# Reshaping a minibinder against a DUF3052 family protein

The target was a DUF3052 family protein from Micrococcaceae.

Target sequence: MATTPEQPATPAASTAPAAPAAPQKTTAQKLFIKPTDTLHLAGGHQGLHALLDPLPEGVTLTDKITEATAVVLFAQDQRSLDGVLNDWLEPALGARVLWIGYPKGGRSDINRDTIWKDIEARGHTLNANIPLSGEWSSVRVRTAS

Starting binder sequence: HFKNLEEFKDAIFKYLMKYGDDEELEDFANTVFFYIMYDEREKNGIEMTDEEKEYYEYYTELMEEYYELYERLKNQ

Modelled complex:
Amino acid sequence: MATTPEQPATPAASTAPAAPAAPQKTTAQKLFIKPTDTLHLAGGHQGLHALLDPLPEGVTLTDKITEATAVVLFAQDQRSLDGVLNDWLEPALGARVLWIGYPKGGRSDINRDTIWKDIEARGHTLNANIPLSGEWSSVRVRTAS
Amino acid sequence: HFKNLEEFKDAIFKYLMKYGDDEELEDFANTVFFYIMYDEREKNGIEMTDEEKEYYEYYTELMEEYYELYERLKNQ
């Protein structure tokens, strides 16, 4: 399985991350985004959406979440998480894959654990975590499809 | 499966505490958490989907890379 992207070291220390030396899956591939997907992106901004680049050849983007087969929601803090979940979670559960991107490393008032609790409070669960960059990560919401 | 899993985890955690950052620590912690979750499913014979098997392989491969680091640290 492909590993996380190589992480920059903190000052003075040589970090030995699990990043592989050979080519591996792209970020989008690790999220199981496939060439046949129609992708809906919500929350965050264009710079965050670019963390998924390159997308598999053939992926199309949509503004219509009900037609999406893959959905990625970005949230930078608790307020934005509440907003994207209130607006998009239930329609997004019809997709094959659903991910929530969030800041890692204690940089925000949300993290994997608080997101997990919020998702469980809404009747759902998480089943994977994939780093998107040195500063962002993502968790997968289990969907019916 | 990893021999001396608790010792292995503690050594990598200590190394990342000293030489890594909070993001690297989070990546390691998440890898261990999901590896153990999927490994427990495998050990208990719980049926997994093809995608879940791919996640189990992914986390296992990451754990193997961390284990290679652990082996290097032990040889110092």

Every structure described here, and every gain, loss or lack of change in affinity, was computed rather than measured.

## The margins of the interface

The first mutant combined E57K, L62K and R72K in binder helix 3 and was expected to reduce affinity greatly relative to the starting design. E57 had no steady partner, while L62 and R72 only grazed target A18 and A16, respectively. The mutant could not be placed reliably on the target, and such faint original contacts did not explain the loss.

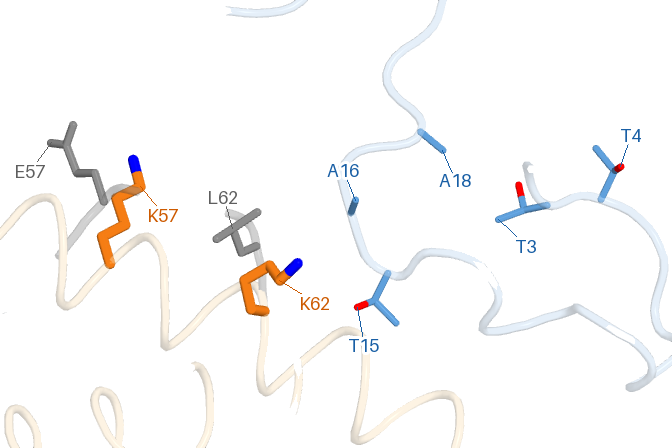
L62K and E57K near target T15, A16 and A18, with old side chains gray, new ones orange and target residues blue. Throughout, dashed lines are the polar contacts of just the one model drawn; the text counts only contacts that most of the models share.

Pairing R41K with L62H was also expected to reduce affinity sharply. Binder R41, in helix 2, had sat near the like charge of target R142, and lysine kept that positive charge. Histidine made position 62 more polar, but no dependable binding arrangement emerged to show what either change did.

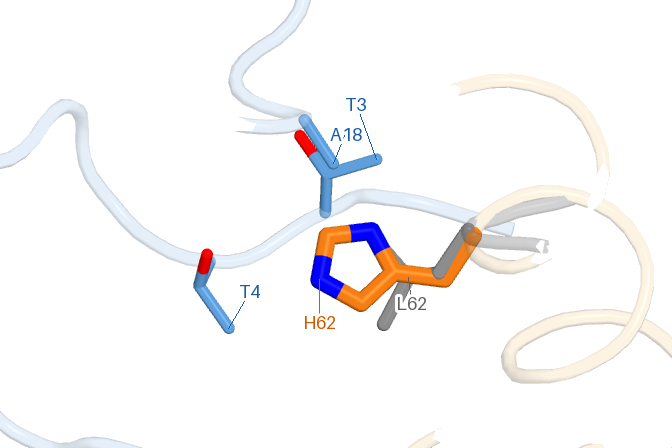
L62H laid onto the earlier design's pose, near target T3, T4 and A18.

With L16Q in helix 1 and R72V, a large reduction in affinity was expected. Glancing contacts with target T15 and A16 disappeared, the binder shifted, and its E26 lost a hydrogen bond to target Y102. Changes at the margins could evidently disturb contacts elsewhere.

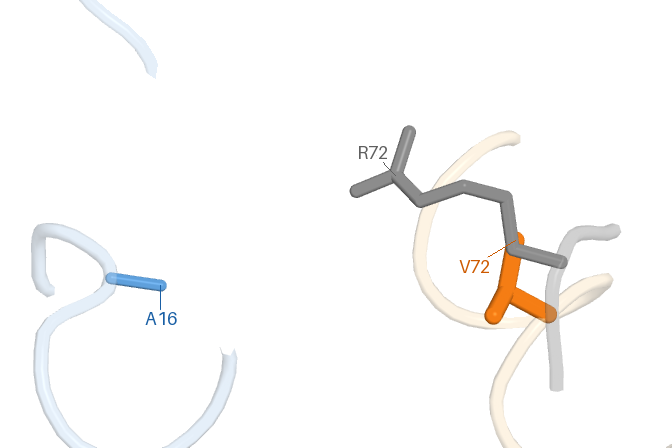
R72V beside target A16.

## Helices 2 and 3 against the target's strands and loops

N30D and F34Y, both in helix 2, were expected to reduce affinity severely. Binder N30 had hydrogen-bonded to target R112 and N129, while F34 nestled against target W116, N127, A128 and N129. The mutant's placement was uncertain. Aspartate lacks asparagine's hydrogen-bond donor, and tyrosine adds a hydroxyl that needs room and a partner, so either might have suited this patch poorly.

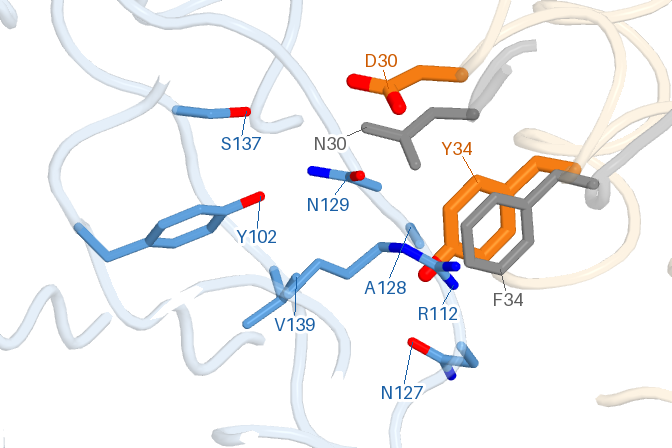
F34Y and N30D among target R112, N127, A128 and N129.

The mutant carrying E26Y and Y58L was expected to reduce affinity markedly. Binder E26 had lain against target K104 and hydrogen-bonded to target Y102 and the G105 backbone, while binder Y58 rested on target I130. No convincing complex was obtained. A bulky ring may have crowded the loop, or leucine may have covered target I130 less well.

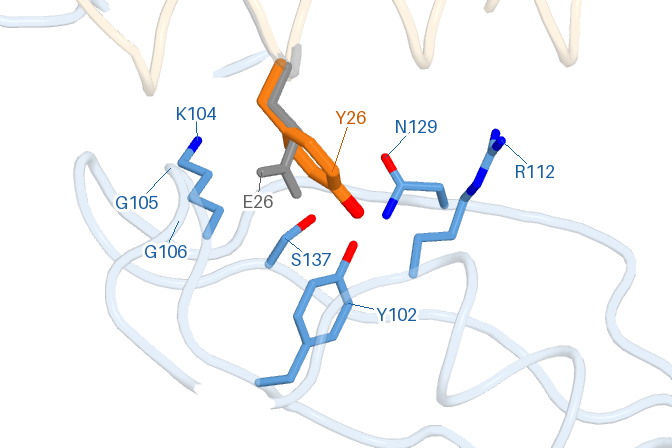
E26Y laid onto the earlier design's pose, beside target Y102, K104 and G105.

A steep reduction in affinity was expected from E51P with E54A. These binder glutamates had both touched target F32 and formed salt bridges, E51 with target R96 and R140, and E54 with target K25. Both charges were removed, and proline can distort a helix. Either effect could have mattered, though the new contacts remained unresolved.

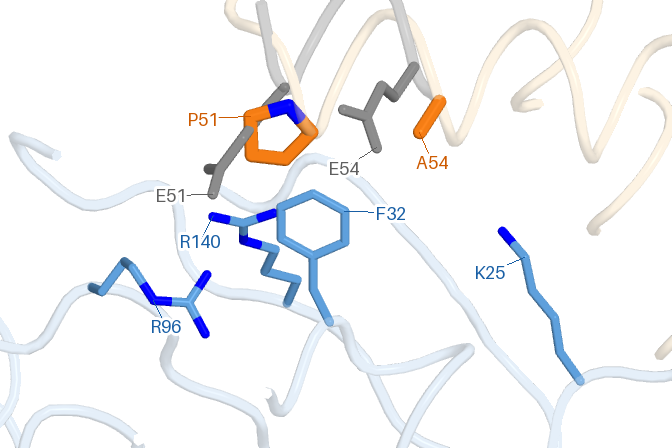
E51P and E54A near target K25, F32, R96 and R140.

Y58S together with E61D was expected to reduce affinity greatly. Binder E61 had no lasting contact, whereas Y58 had covered target I130, a hydrophobic side chain that small, polar serine would shield poorly. That made position 58 the likelier cause, although this mutant also lacked a trustworthy pose.

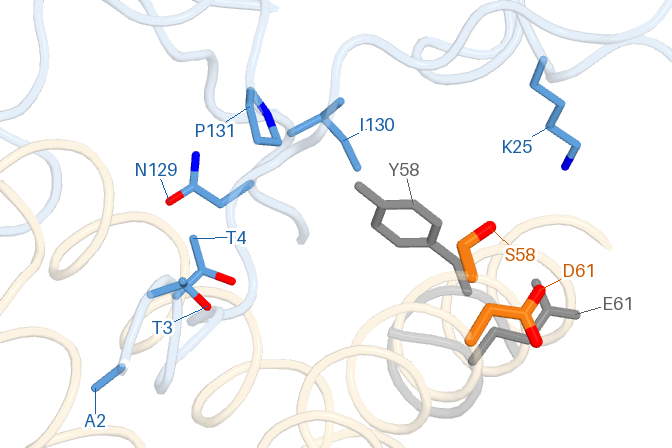
Y58S and E61D near target N129, I130 and P131.

E23S, E51D and Y55L were together expected to enhance affinity. In a shifted pose, binder S23 stayed against target K104 and replaced the salt bridge to target R107 with hydrogen bonds to that residue and the target's G134 backbone. Binder D51 kept the salt bridge to target R140 but not R96. Binder L55 still met target F32 and A128, giving up tyrosine's contacts with target W99 and R140.

The smaller side chains may have let the helices settle more comfortably, but none could be credited alone. This mutant replaced the starting design as the running best, and all three changes were carried forward.

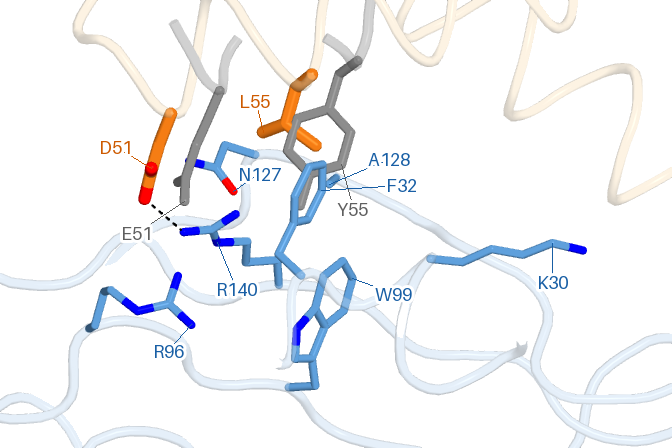
Y55L and E51D among target F32, R96, W99, A128 and R140.

Against the new running best, N30R with F33I was expected to reduce affinity substantially. Binder R30 reached target N129 and P131 but lost asparagine's hydrogen bond to target R112. Binder I33 no longer touched target R112 or W116, which the flat phenyl ring had lain against. The binder also moved, breaking the hydrogen bond from its S23 to target R107.

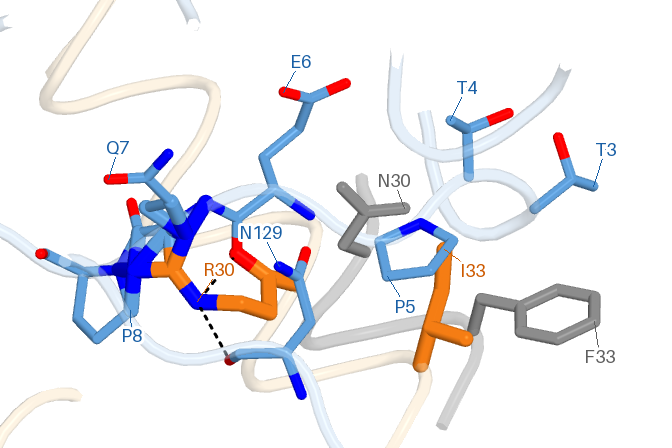
N30R and F33I with target N129 and the stretch from T3 to P8.

## The central patch and its flanks

The combination of Y38L, E54D and R72W was expected to reduce affinity. Leucine, having no hydroxyl, lost binder Y38's hydrogen bond to the target's N127 backbone. Binder D54 stayed against target F32, and W72 settled on target P17. That added packing apparently did not compensate for losses in the shifted pose, where binder S23 hydrogen-bonded to target K104 instead of R107.

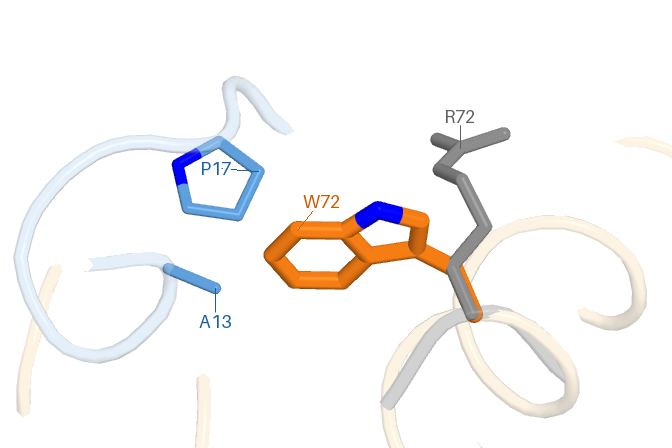
R72W near target A13 and P17, with the old binder laid onto the new pose.

L69I with R72K was expected to leave affinity about the same. Binder L69 had leaned on target P17, and R72 had brushed target P17 and A18. Neither replacement held a steady contact, suggesting that this end of helix 3 contributed little. The changes were not kept.

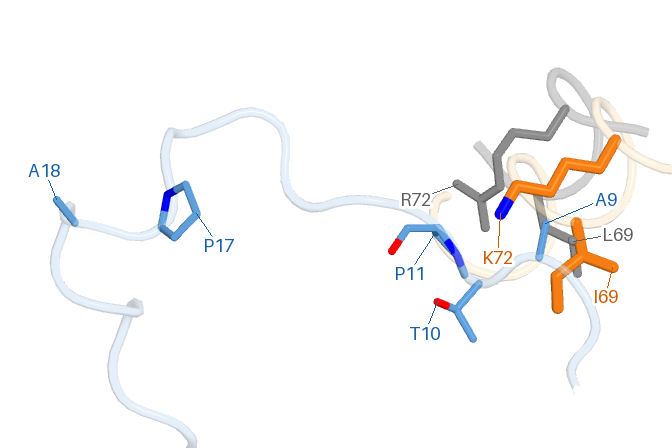
R72K and L69I near target P11, P17 and A18.

For F34T, D51W and L69V, the expectation was greatly reduced affinity. Threonine removed the binder ring that had met target W116 and N127 through N129, while tryptophan replaced the acid paired with target R140. No reliable pose was found, but these seemed likelier causes than the change at position 69, whose contact had just appeared dispensable.

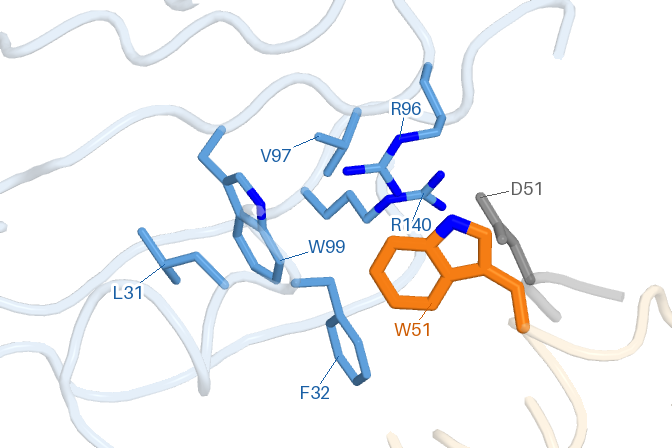
D51W among target F32, R96, W99 and R140.

S23L and R41W were expected to reduce affinity. Binder L23 still touched target K104, but its nonpolar side chain could not hydrogen-bond to target R107 or G134. Binder W41 lay against target R142, removing a pairing of like charges. Any benefit was apparently outweighed as the binder shifted and lost packing against target G105 and P131.

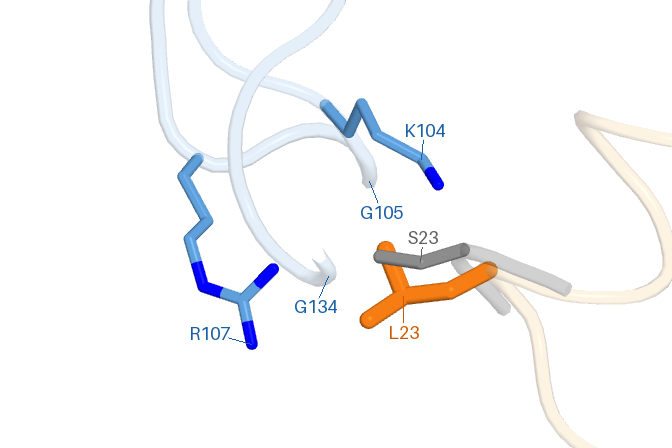
S23L beside target K104, G105, R107 and G134.

Combining Y59L with R72Q was expected to reduce affinity sharply. Binder Y59's hydrogen bond to the target's N129 backbone vanished, and neither new side chain found a steady partner, although the shifted binder gained contacts elsewhere. Since position 72 had lost its contacts before without apparent cost, the missing tyrosine was the stronger suspect.

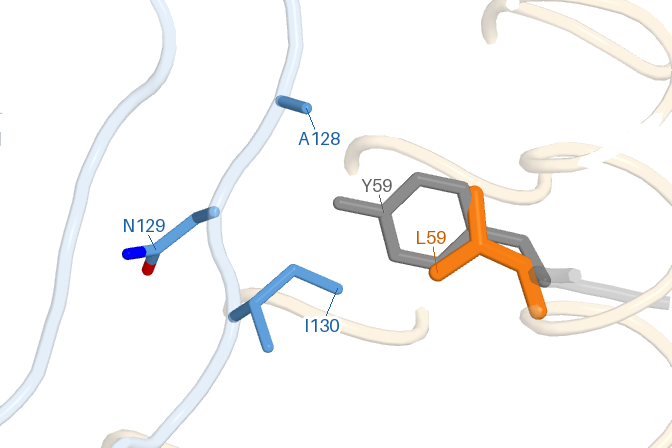
Y59L beside target A128, N129 and I130.

A large reduction in affinity was expected for Y15F, N30K and R72S. Binder position 15 went from resting on target P17 to skimming A16, and position 72 stayed marginal. Binder K30 kept a hydrogen bond to target N129 but not R112, and binder S23 again lost target R107. Like arginine earlier, lysine brought positive charge to a position that had faced target R112, which may have been unfavorable.

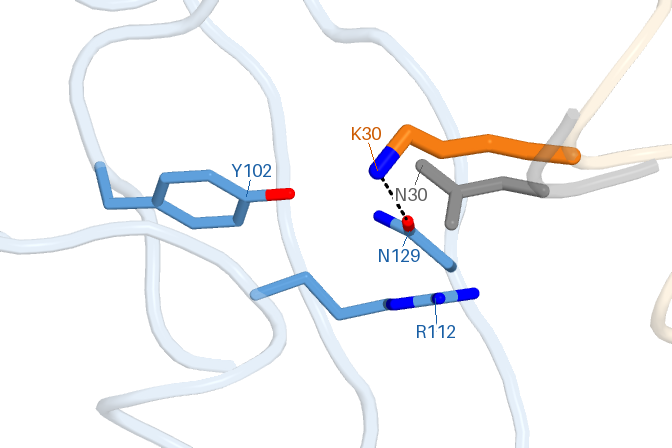
N30K near target Y102, R112 and N129.

Y58W with Y59F was expected to reduce affinity considerably. Binder W58 lay against target K25 and K30 instead of I130, while F59 touched target A128 but lacked the hydroxyl that had bonded to the target's N129 backbone. Keeping both positions aromatic was thus insufficient, suggesting that tyrosine's shape or hydroxyl mattered.

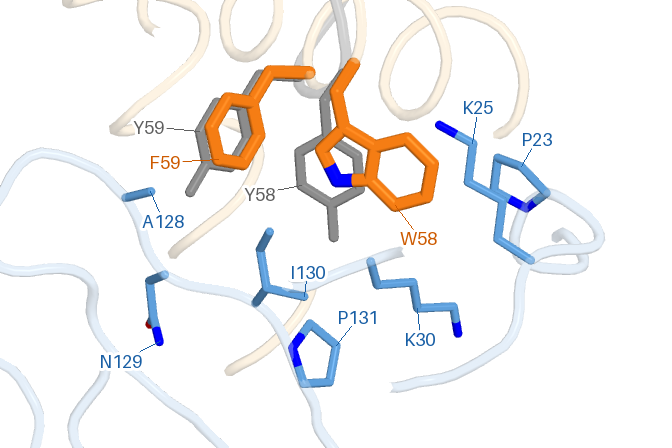
Y58W and Y59F among target K25, K30, A128, N129 and I130.

## The target loop around G105

E26P, R41K and E52Q were expected to reduce affinity greatly. Binder P26 lost glutamate's contacts with target K104 and G105, K41 had no steady partner, and neutral Q52 gave up a salt bridge to target R142. The pose shifted, and binder S23 lost its hydrogen bonds to target R107 and G134. Proline, which lacks a backbone amide hydrogen, may have unsettled this part of helix 2.

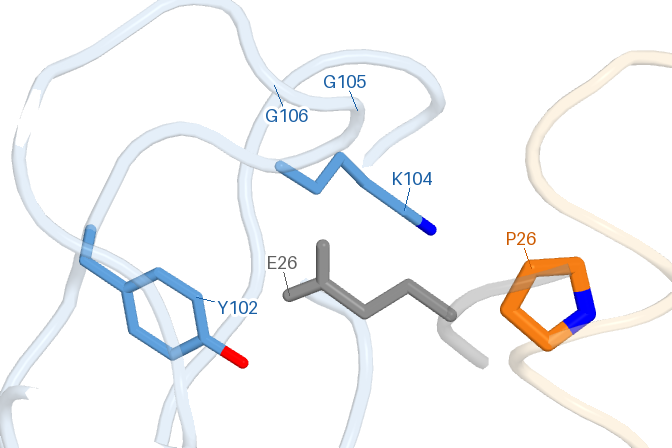
E26P beside target Y102, K104, G105 and G106.

D22L with E26D was expected to enhance affinity. Binder L22 rested against target G105, as aspartate had, while D26 kept the hydrogen bond to that glycine's backbone and stopped touching target K104. Glycine leaves its backbone accessible, so leucine may have covered it better while the shorter acid suited the shifted pose. The two effects were not separated, and both changes joined the running best.

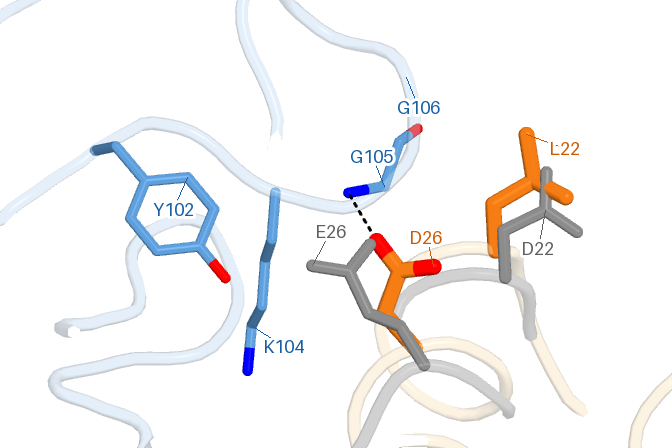
E26D and D22L beside target Y102, K104, G105 and G106.

## The interface as a whole

The best design overall carried D22L, E23S, E26D, E51D and Y55L, which together were expected to enhance affinity greatly over the start.

Final binder sequence: HFKNLEEFKDAIFKYLMKYGDLSELDDFANTVFFYIMYDEREKNGIEMTDDEKELYEYYTELMEEYYELYERLKNQ

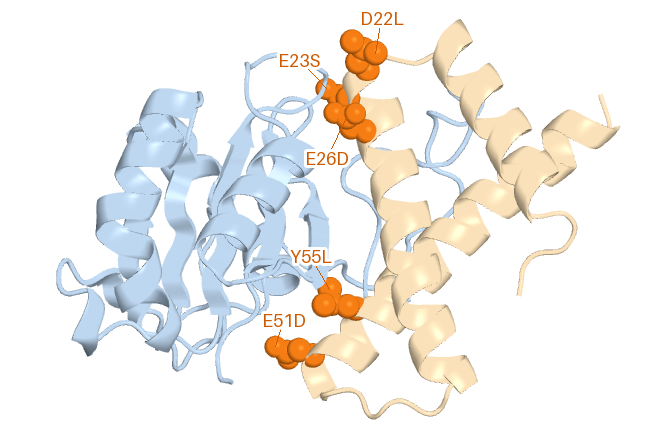
The final complex, with the target pale blue, the binder pale orange and side chains that differ from the start as orange spheres.

The predictions favored an aromatic center on the binder: F33 and F34 against target W116 and its surroundings, Y58 on target I130, and Y38 and Y59 hydrogen-bonding to the target backbone at N127 and N129. Beside these, they favored neutral, polar N30 facing target R112.

At the target's K104 to R107 loop, the preferred binder offered hydrophobic L22, small hydrogen-bonding S23 and short, acidic D26, with D27 forming a salt bridge to target K104. Around target F32, it offered nonpolar L55 and the acids D51 and E54, paired with target R140 and K25, respectively.

The predictions disfavored mutants that replaced the central aromatics, put either charge at binder position 30, removed hydrogen bonding at position 23 or introduced proline into the contacting helices. Because every mutant combined changes, these preferences for single positions remained inferences.